Researcher: The target is tRNA threonylcarbamoyladenosine biosynthesis protein TsaE from Flavobacteriia.

Target sequence: MLITYELSDINAISNLLIQDFSTKVIRIDGDMGTGKTTLISSLCKSLGVKETISSPTFSLVNTYHIGNEKIYHFDFYRLKNENEAIDFGLEEYLESGNICFMEWAEKISSHLPLEYDHYILNIVDEKYRKIESKRLIS

Starting minibinder: MTREERIALYISQIYTLDAQIDVVHAQIKALEKSGSKGAKAQIAALKAQKRGLRKQRRQVMKKLDAVEAQ

Backbone model:
Amino acid sequence: MLITYELSDINAISNLLIQDFSTKVIRIDGDMGTGKTTLISSLCKSLGVKETISSPTFSLVNTYHIGNEKIYHFDFYRLKNENEAIDFGLEEYLESGNICFMEWAEKISSHLPLEYDHYILNIVDEKYRKIESKRLIS
Amino acid sequence: MTREERIALYISQIYTLDAQIDVVHAQIKALEKSGSKGAKAQIAALKAQKRGLRKQRRQVMKKLDAVEAQ
Repeated sequence: MLITYELSDINAISNLLIQDFSTKVIRIDGDMGTGKTTLISSLCKSLGVKETISSPTFSLVNTYHIGNEKIYHFDFYRLKNENEAIDFGLEEYLESGNICFMEWAEKISSHLPLEYDHYILNIVDEKYRKIESKRLIS
Repeated sequence: MTREERIALYISQIYTLDAQIDVVHAQIKALEKSGSKGAKAQIAALKAQKRGLRKQRRQVMKKLDAVEAQ
């Protein structure tokens, strides 16, 4: 998919993306300021999260709850090396069967499954963003 | 071996490792559901086996990443 959207329409975009997910591992790429955390917040709210949603800058992961189910939100921006990811048990999170939203996932490429949902955000201008899904390895 | 053949080999190795990890994971889950006393040691051994398979998988994934970067 390839969609240009206004930031005010982010809830509608989130609903479309949720229907497009084919896996539990959702990688969202984009430079600083493209709205990755804002989109993930909207996705979590559309999935039923009631909690306040914020970037997990220092903890590497935040856990949110929908009844008995969980959603994990990762931000690897501050990750220093892949051993840090091993130490906090990233692979157990990815195997959990719970949705994993990931920012800056290039930092942990050796840990990724072969199949995951991959979206790339770009700034068009002050109001508009562009989101593109990447094809799986062929 | 060509670049494309090497990529296909690494992808195949990752699929094999993922299948092995899935089997071990299912064994752990079955033992956890059983609630048996004595299952703790068996679960710990299976978890160690799974960690070893994951280490091998990371090594293959790094090779795949390196070939794709060429």

Modeller: Every structure and binding change here is computed rather than measured.

Researcher: With that minibinder as the template, would you expect the swaps I14K+I21Q to loosen its hold?

Modeller: Yes, the predicted hold loosens. On the binder's first helix, I14 rests against target L114 and I21 grazes target E95. The variant has no reliable pose. Lysine may suit that leucine poorly, but neither swap is tested alone.

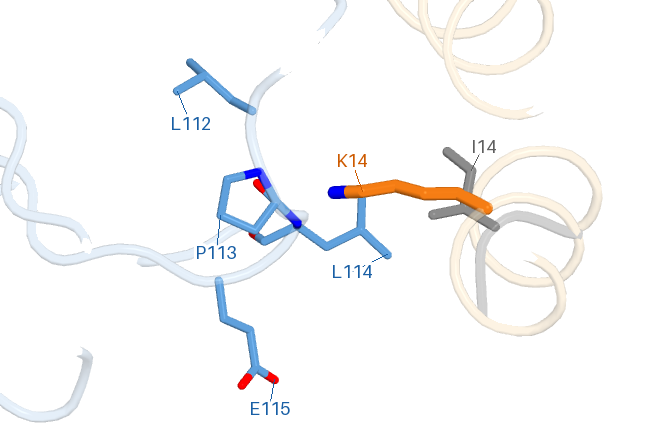
I14K overlaid on the earlier pose near target L114 and E115, with the old side chain gray, the new orange and target residues blue. The close-ups each come from a single predicted structure, whose polar contacts are dashed; only those that persist from model to model count as bonds in the text.

Researcher: Is K62D an improvement over the template?

Modeller: No, it is a predicted setback. K62, on the binder's second helix, forms a salt bridge with target E82 and touches S110. Aspartate's placement is uncertain, but it would plausibly turn attraction into repulsion.

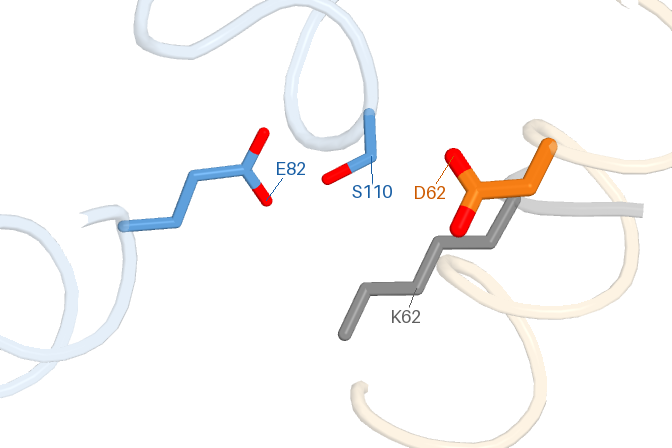
K62D beside target E82 and S110.

Researcher: How does R58L+E68M compare with the template?

Modeller: It probably underperforms. Binder R58 lies against target I86 and H111 and pairs with E91, while binder E68 skims target I137. No dependable pose emerges. Leucine cannot supply the salt bridge, which may contribute.

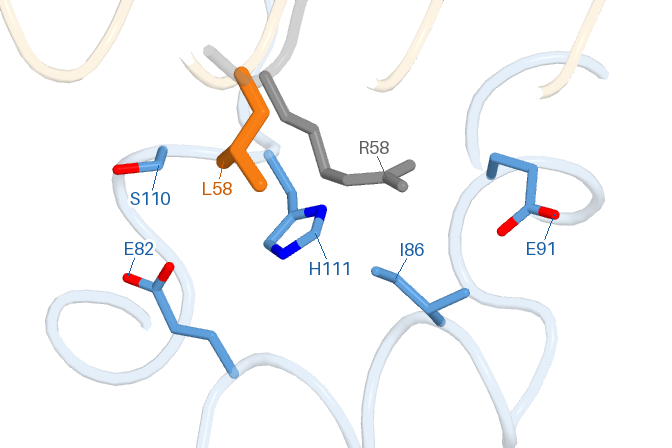
R58L among target I86, E91 and H111.

Researcher: What does R54Y+R57F do to binding?

Modeller: It weakens predicted binding. On the second helix, binder R54 bridges to target E92 and E95, and R57 hydrogen-bonds to the target's L112 backbone. Removing two positive charges beside an acidic patch may be costly, though the rings cannot be placed with confidence.

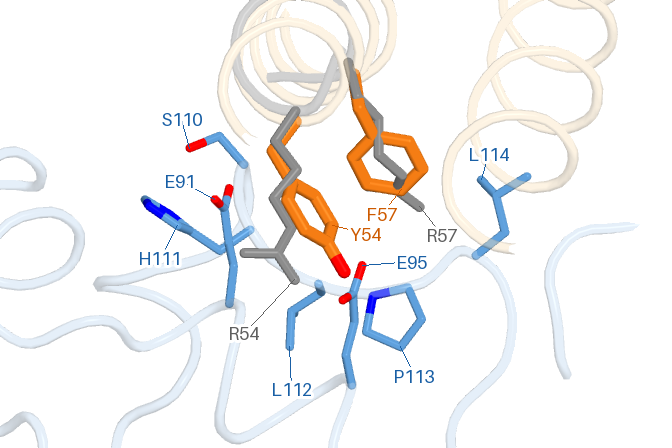
R54Y+R57F overlaid on the earlier pose near target E91, E95 and L112.

Researcher: If R54W were made, would binding suffer?

Modeller: Yes, it is expected to suffer. The arginine's salt bridges to target E92 and E95 are forfeited, and tryptophan, with no settled pose, apparently fails to compensate in this template.

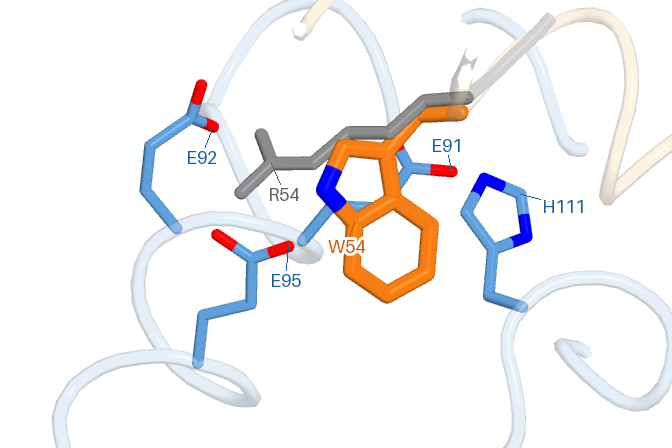
R54W overlaid on the earlier pose near target E91, E92 and E95.

Researcher: Would K50I+K62S loosen the hold?

Modeller: Yes, the modelled hold loosens. Binder K50 pairs with target E95, and K62 with target E82. The new arrangement is unresolved, but neither neutral replacement can form a salt bridge, so either loss could matter.

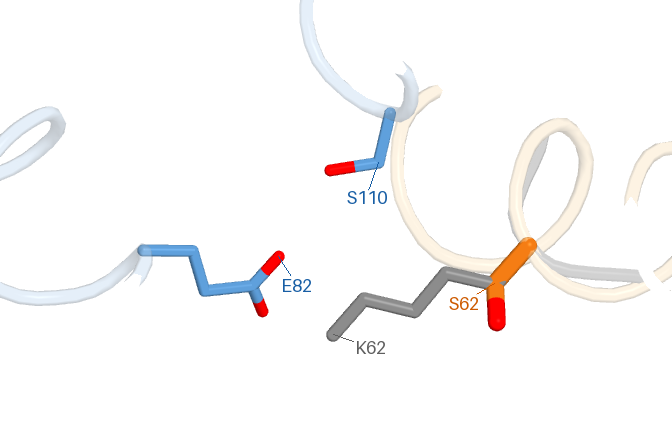
K62S overlaid on the earlier pose near target E82 and S110.

Researcher: Does R54F+V67A improve on the template?

Modeller: No, it is predicted to do worse. Binder V67 has no consistent target contact, so suspicion falls on position 54, where phenylalanine offers the target's glutamates neither charge nor a hydrogen bond. Without a trustworthy pose, that remains inference.

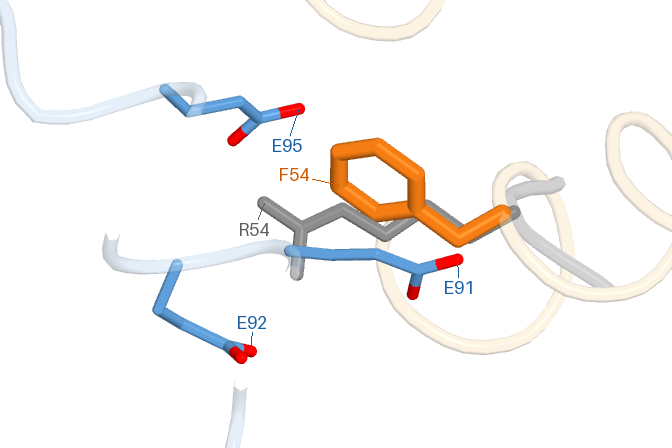
R54F overlaid on the earlier pose near target E91, E92 and E95.

Researcher: How does E68V fare against the template?

Modeller: It probably matches it. Near the binder's C-terminus, glutamate only brushes target I137, whereas valine nestles against it. The added hydrophobic contact brings no evident benefit, so the template is still the starting design.

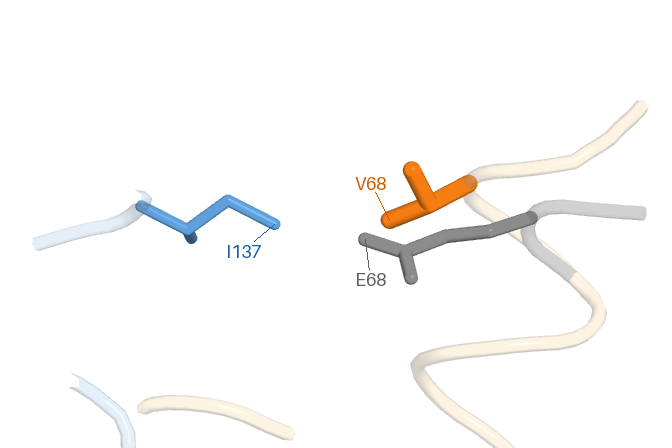
E68V beside target I137.

Researcher: What happens to binding with H25M+R54V?

Modeller: It weakens in the prediction. Binder H25 hardly reaches target E95, whereas R54 engages E91, E92 and E95. Short, nonpolar valine seems a poor substitute, but the pose is uncertain and the swaps cannot be separated.

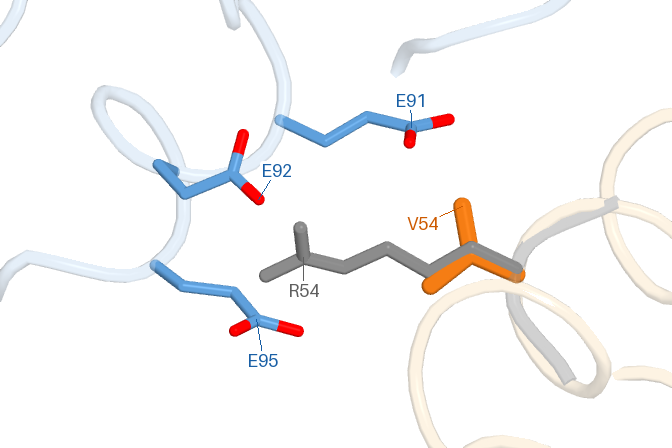
R54V overlaid on the earlier pose near target E91, E92 and E95.

Researcher: Would binding suffer with K50H?

Modeller: Yes, computed binding suffers, and no clear pose remains. Histidine is shorter than lysine and mostly neutral, so it probably cannot maintain the salt bridge to target E95.

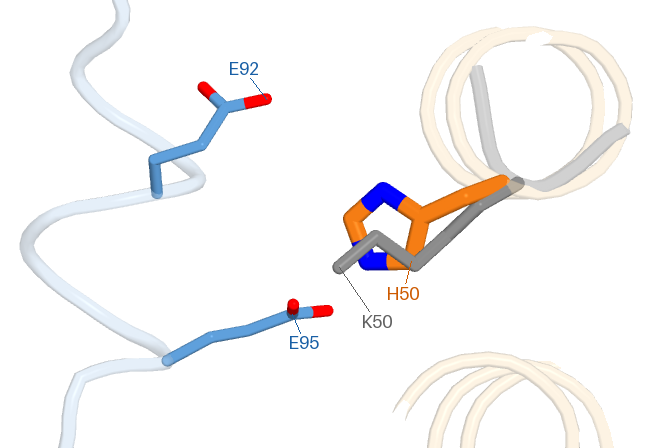
K50H overlaid on the earlier pose near target E92 and E95.

Researcher: Would you expect R57D+D65N to loosen the grip?

Modeller: Yes, the predicted grip loosens. Binder R57 hydrogen-bonds to the target's L112 backbone, and D65 to target S109. The new contacts are unclear. Asparagine can still bond to serine, so the likelier problem is aspartate at 57 facing an acidic surface.

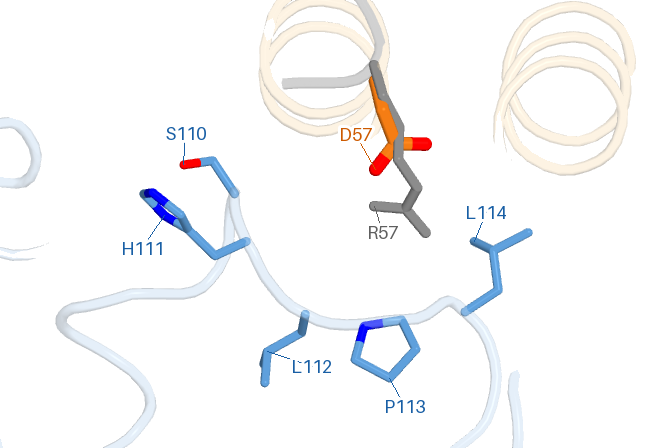
R57D overlaid on the earlier pose near target H111, L112 and P113.

Researcher: Is Y15F+R58K an improvement?

Modeller: No, it is predicted to lose ground. Binder Y15 leans on target L114, and R58 spans target I86, E91 and H111. Lysine keeps the charge but lacks arginine's broad, flat tip, while phenylalanine drops a hydroxyl. With no reliable pose, contacts cannot show which matters.

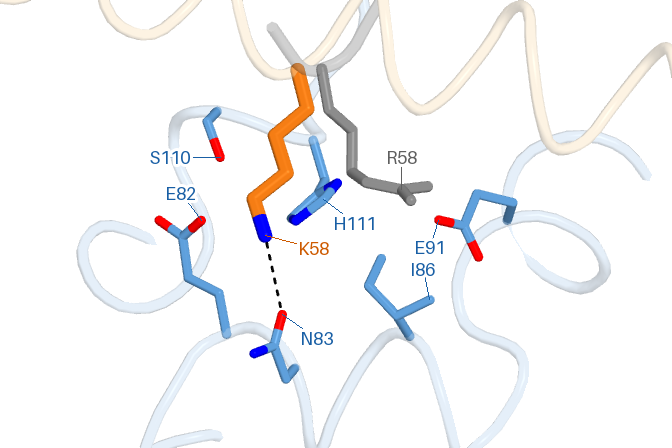
R58K among target I86, E91 and H111.

Researcher: Evaluate Y15R against the template.

Modeller: It probably outperforms it. Like tyrosine, arginine on the first helix lies against target L114, but it adds a salt bridge to neighbouring E115. Gaining a charge pair without sacrificing packing likely explains the result. This variant becomes the template.

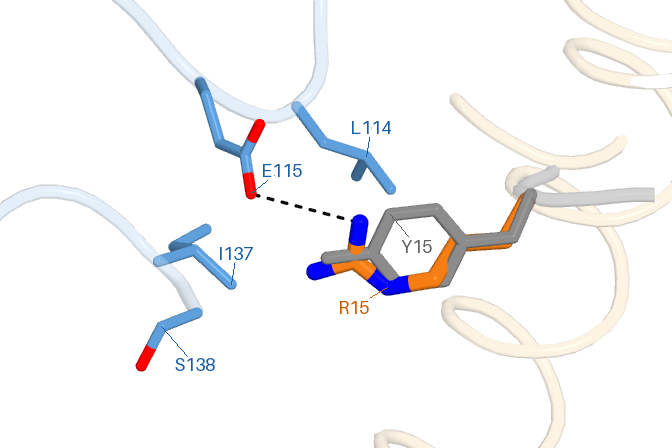
Y15R beside target L114 and E115.

Researcher: What does H25R+D65N do to binding?

Modeller: It strengthens predicted binding. Where histidine only grazed target E95, binder R25 presses against it and forms a salt bridge, and binder K50 switches from E95 to target E92. N65 keeps the hydrogen bond to target S109 while shedding a negative charge. Both swaps may suit this acidic site, and both enter the template.

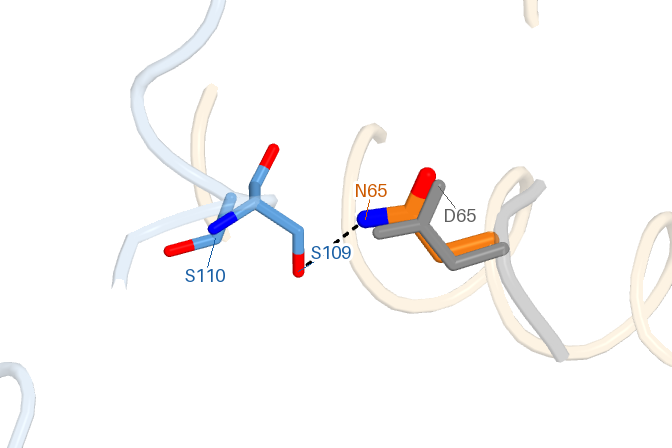
D65N beside target S109 and S110.

Researcher: If R57F+N65T were made, would binding suffer?

Modeller: Yes, predicted binding suffers severely, leaving no credible pose. Phenylalanine cannot reproduce arginine's hydrogen bond to the target's L112 backbone, and threonine may not reach target S109 as asparagine does. Their shares of the loss are unknown.

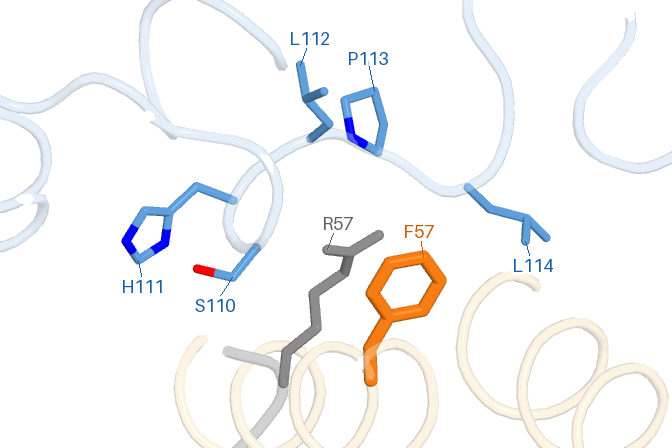
R57F near target H111, L112 and L114.

Researcher: Would R58Y+K62H loosen the hold?

Modeller: Yes, the computed hold loosens. Binder Y58 hydrogen-bonds to target E82 and touches S110 and H111, but lacks arginine's contacts with I86 and E91. Binder H62 loses the E82 pairing and scarcely meets S110. The new contacts apparently cannot repay two lost salt bridges.

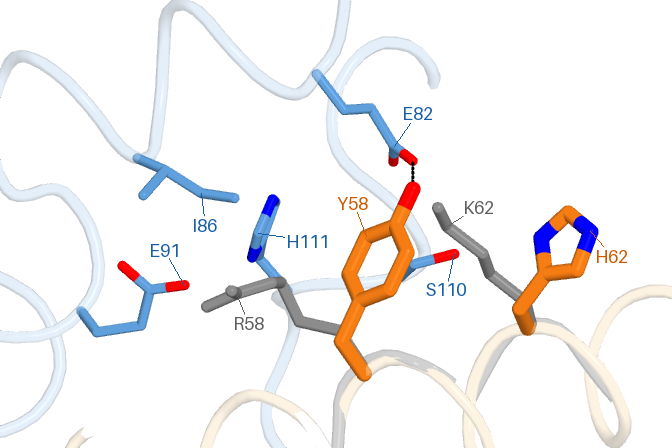
R58Y+K62H among target E82, I86, E91, S110 and H111.

Researcher: Is D18Q+R54Y an improvement over the template?

Modeller: Yes, a predicted improvement, and both swaps are kept. Binder D18 had no steady contact, but Q18 hydrogen-bonds to target E95. Y54 gives up arginine's salt bridges, yet lies along target E91, E92 and E95 and also hydrogen-bonds to E95.

Nearby, binder R57 leaves the L112 backbone to pair with E95, and binder M61 gains contact with target L114, although binder D22 now sits near the like-charged E95. R54Y fared worse alongside R57F, so its value probably depends on its neighbours. This step isolates neither swap.

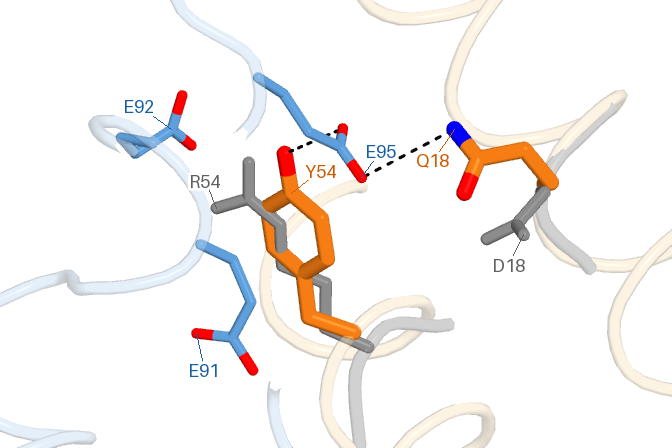
D18Q+R54Y beside target E91, E92 and E95.

Researcher: How does I11L+R57D compare with that template?

Modeller: It probably underperforms by a wide margin, and its pose is undetermined. Binder I11 sits against target L114, and R57 pairs with target E95. Aspartate would plausibly repel that glutamate, while leucine's different branching might disturb the packing.

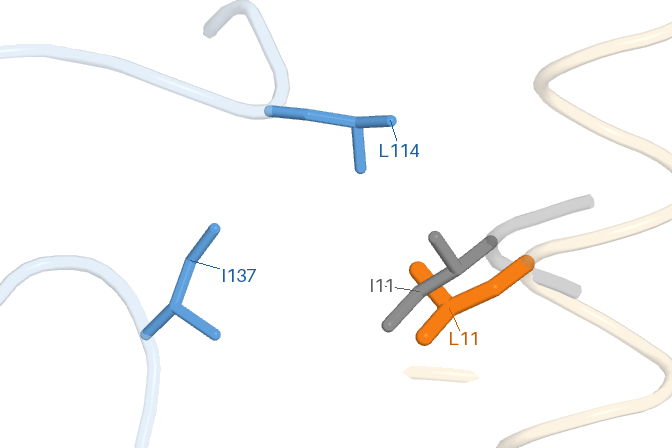
I11L near target L114 and I137.

Researcher: What does N65D do to binding?

Modeller: It weakens modelled binding, so N65 stays. Both residues hydrogen-bond to target S109. Elsewhere, binder R25 gains a bond to the target's E95 backbone, and Y54 loses contact with target E92. The restored negative charge may be the cost, which suggests D65N helped earlier.

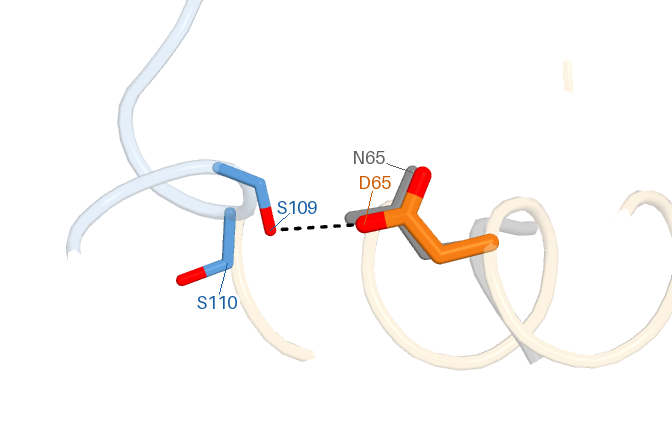
N65D beside target S109 and S110.

Researcher: Which design ranks best overall?

Modeller: The one carrying Y15R+D18Q+H25R+R54Y+D65N, which has a confidently modelled interface and is predicted to bind far better than the start.

Its sequence: MTREERIALYISQIRTLQAQIDVVRAQIKALEKSGSKGAKAQIAALKAQKRGLYKQRRQVMKKLNAVEAQ

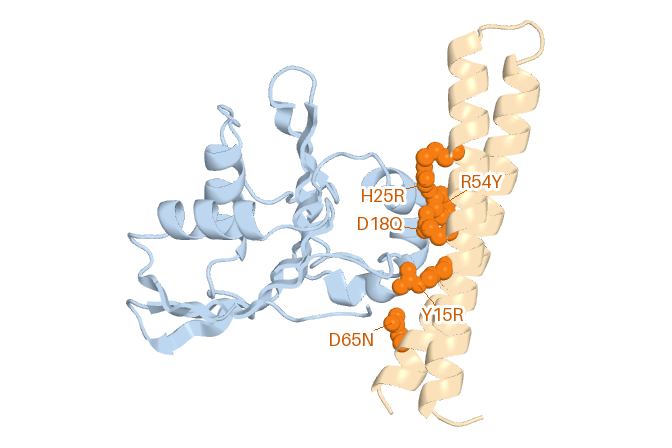
The whole final complex, with the target pale blue, the binder pale orange and side chains that differ from the start as orange spheres.

Researcher: What does this target want from a binder?

Modeller: The predictions favor positive side chains facing the target's glutamates: binder R15 to E115, R25 and R57 to E95, K50 to E92, R58 to E91 and K62 to E82. In that setting, they favor neutral hydrogen bonders too, with Q18 and Y54 together at target E95 and N65 at target S109. Binder I11, I14 and M61 supply hydrophobic packing around target L114.

They disfavor aspartate at binder positions 62 and 65, and probably 57, as well as trading salt bridges for purely hydrophobic side chains. Extra packing at position 68 brings no predicted gain.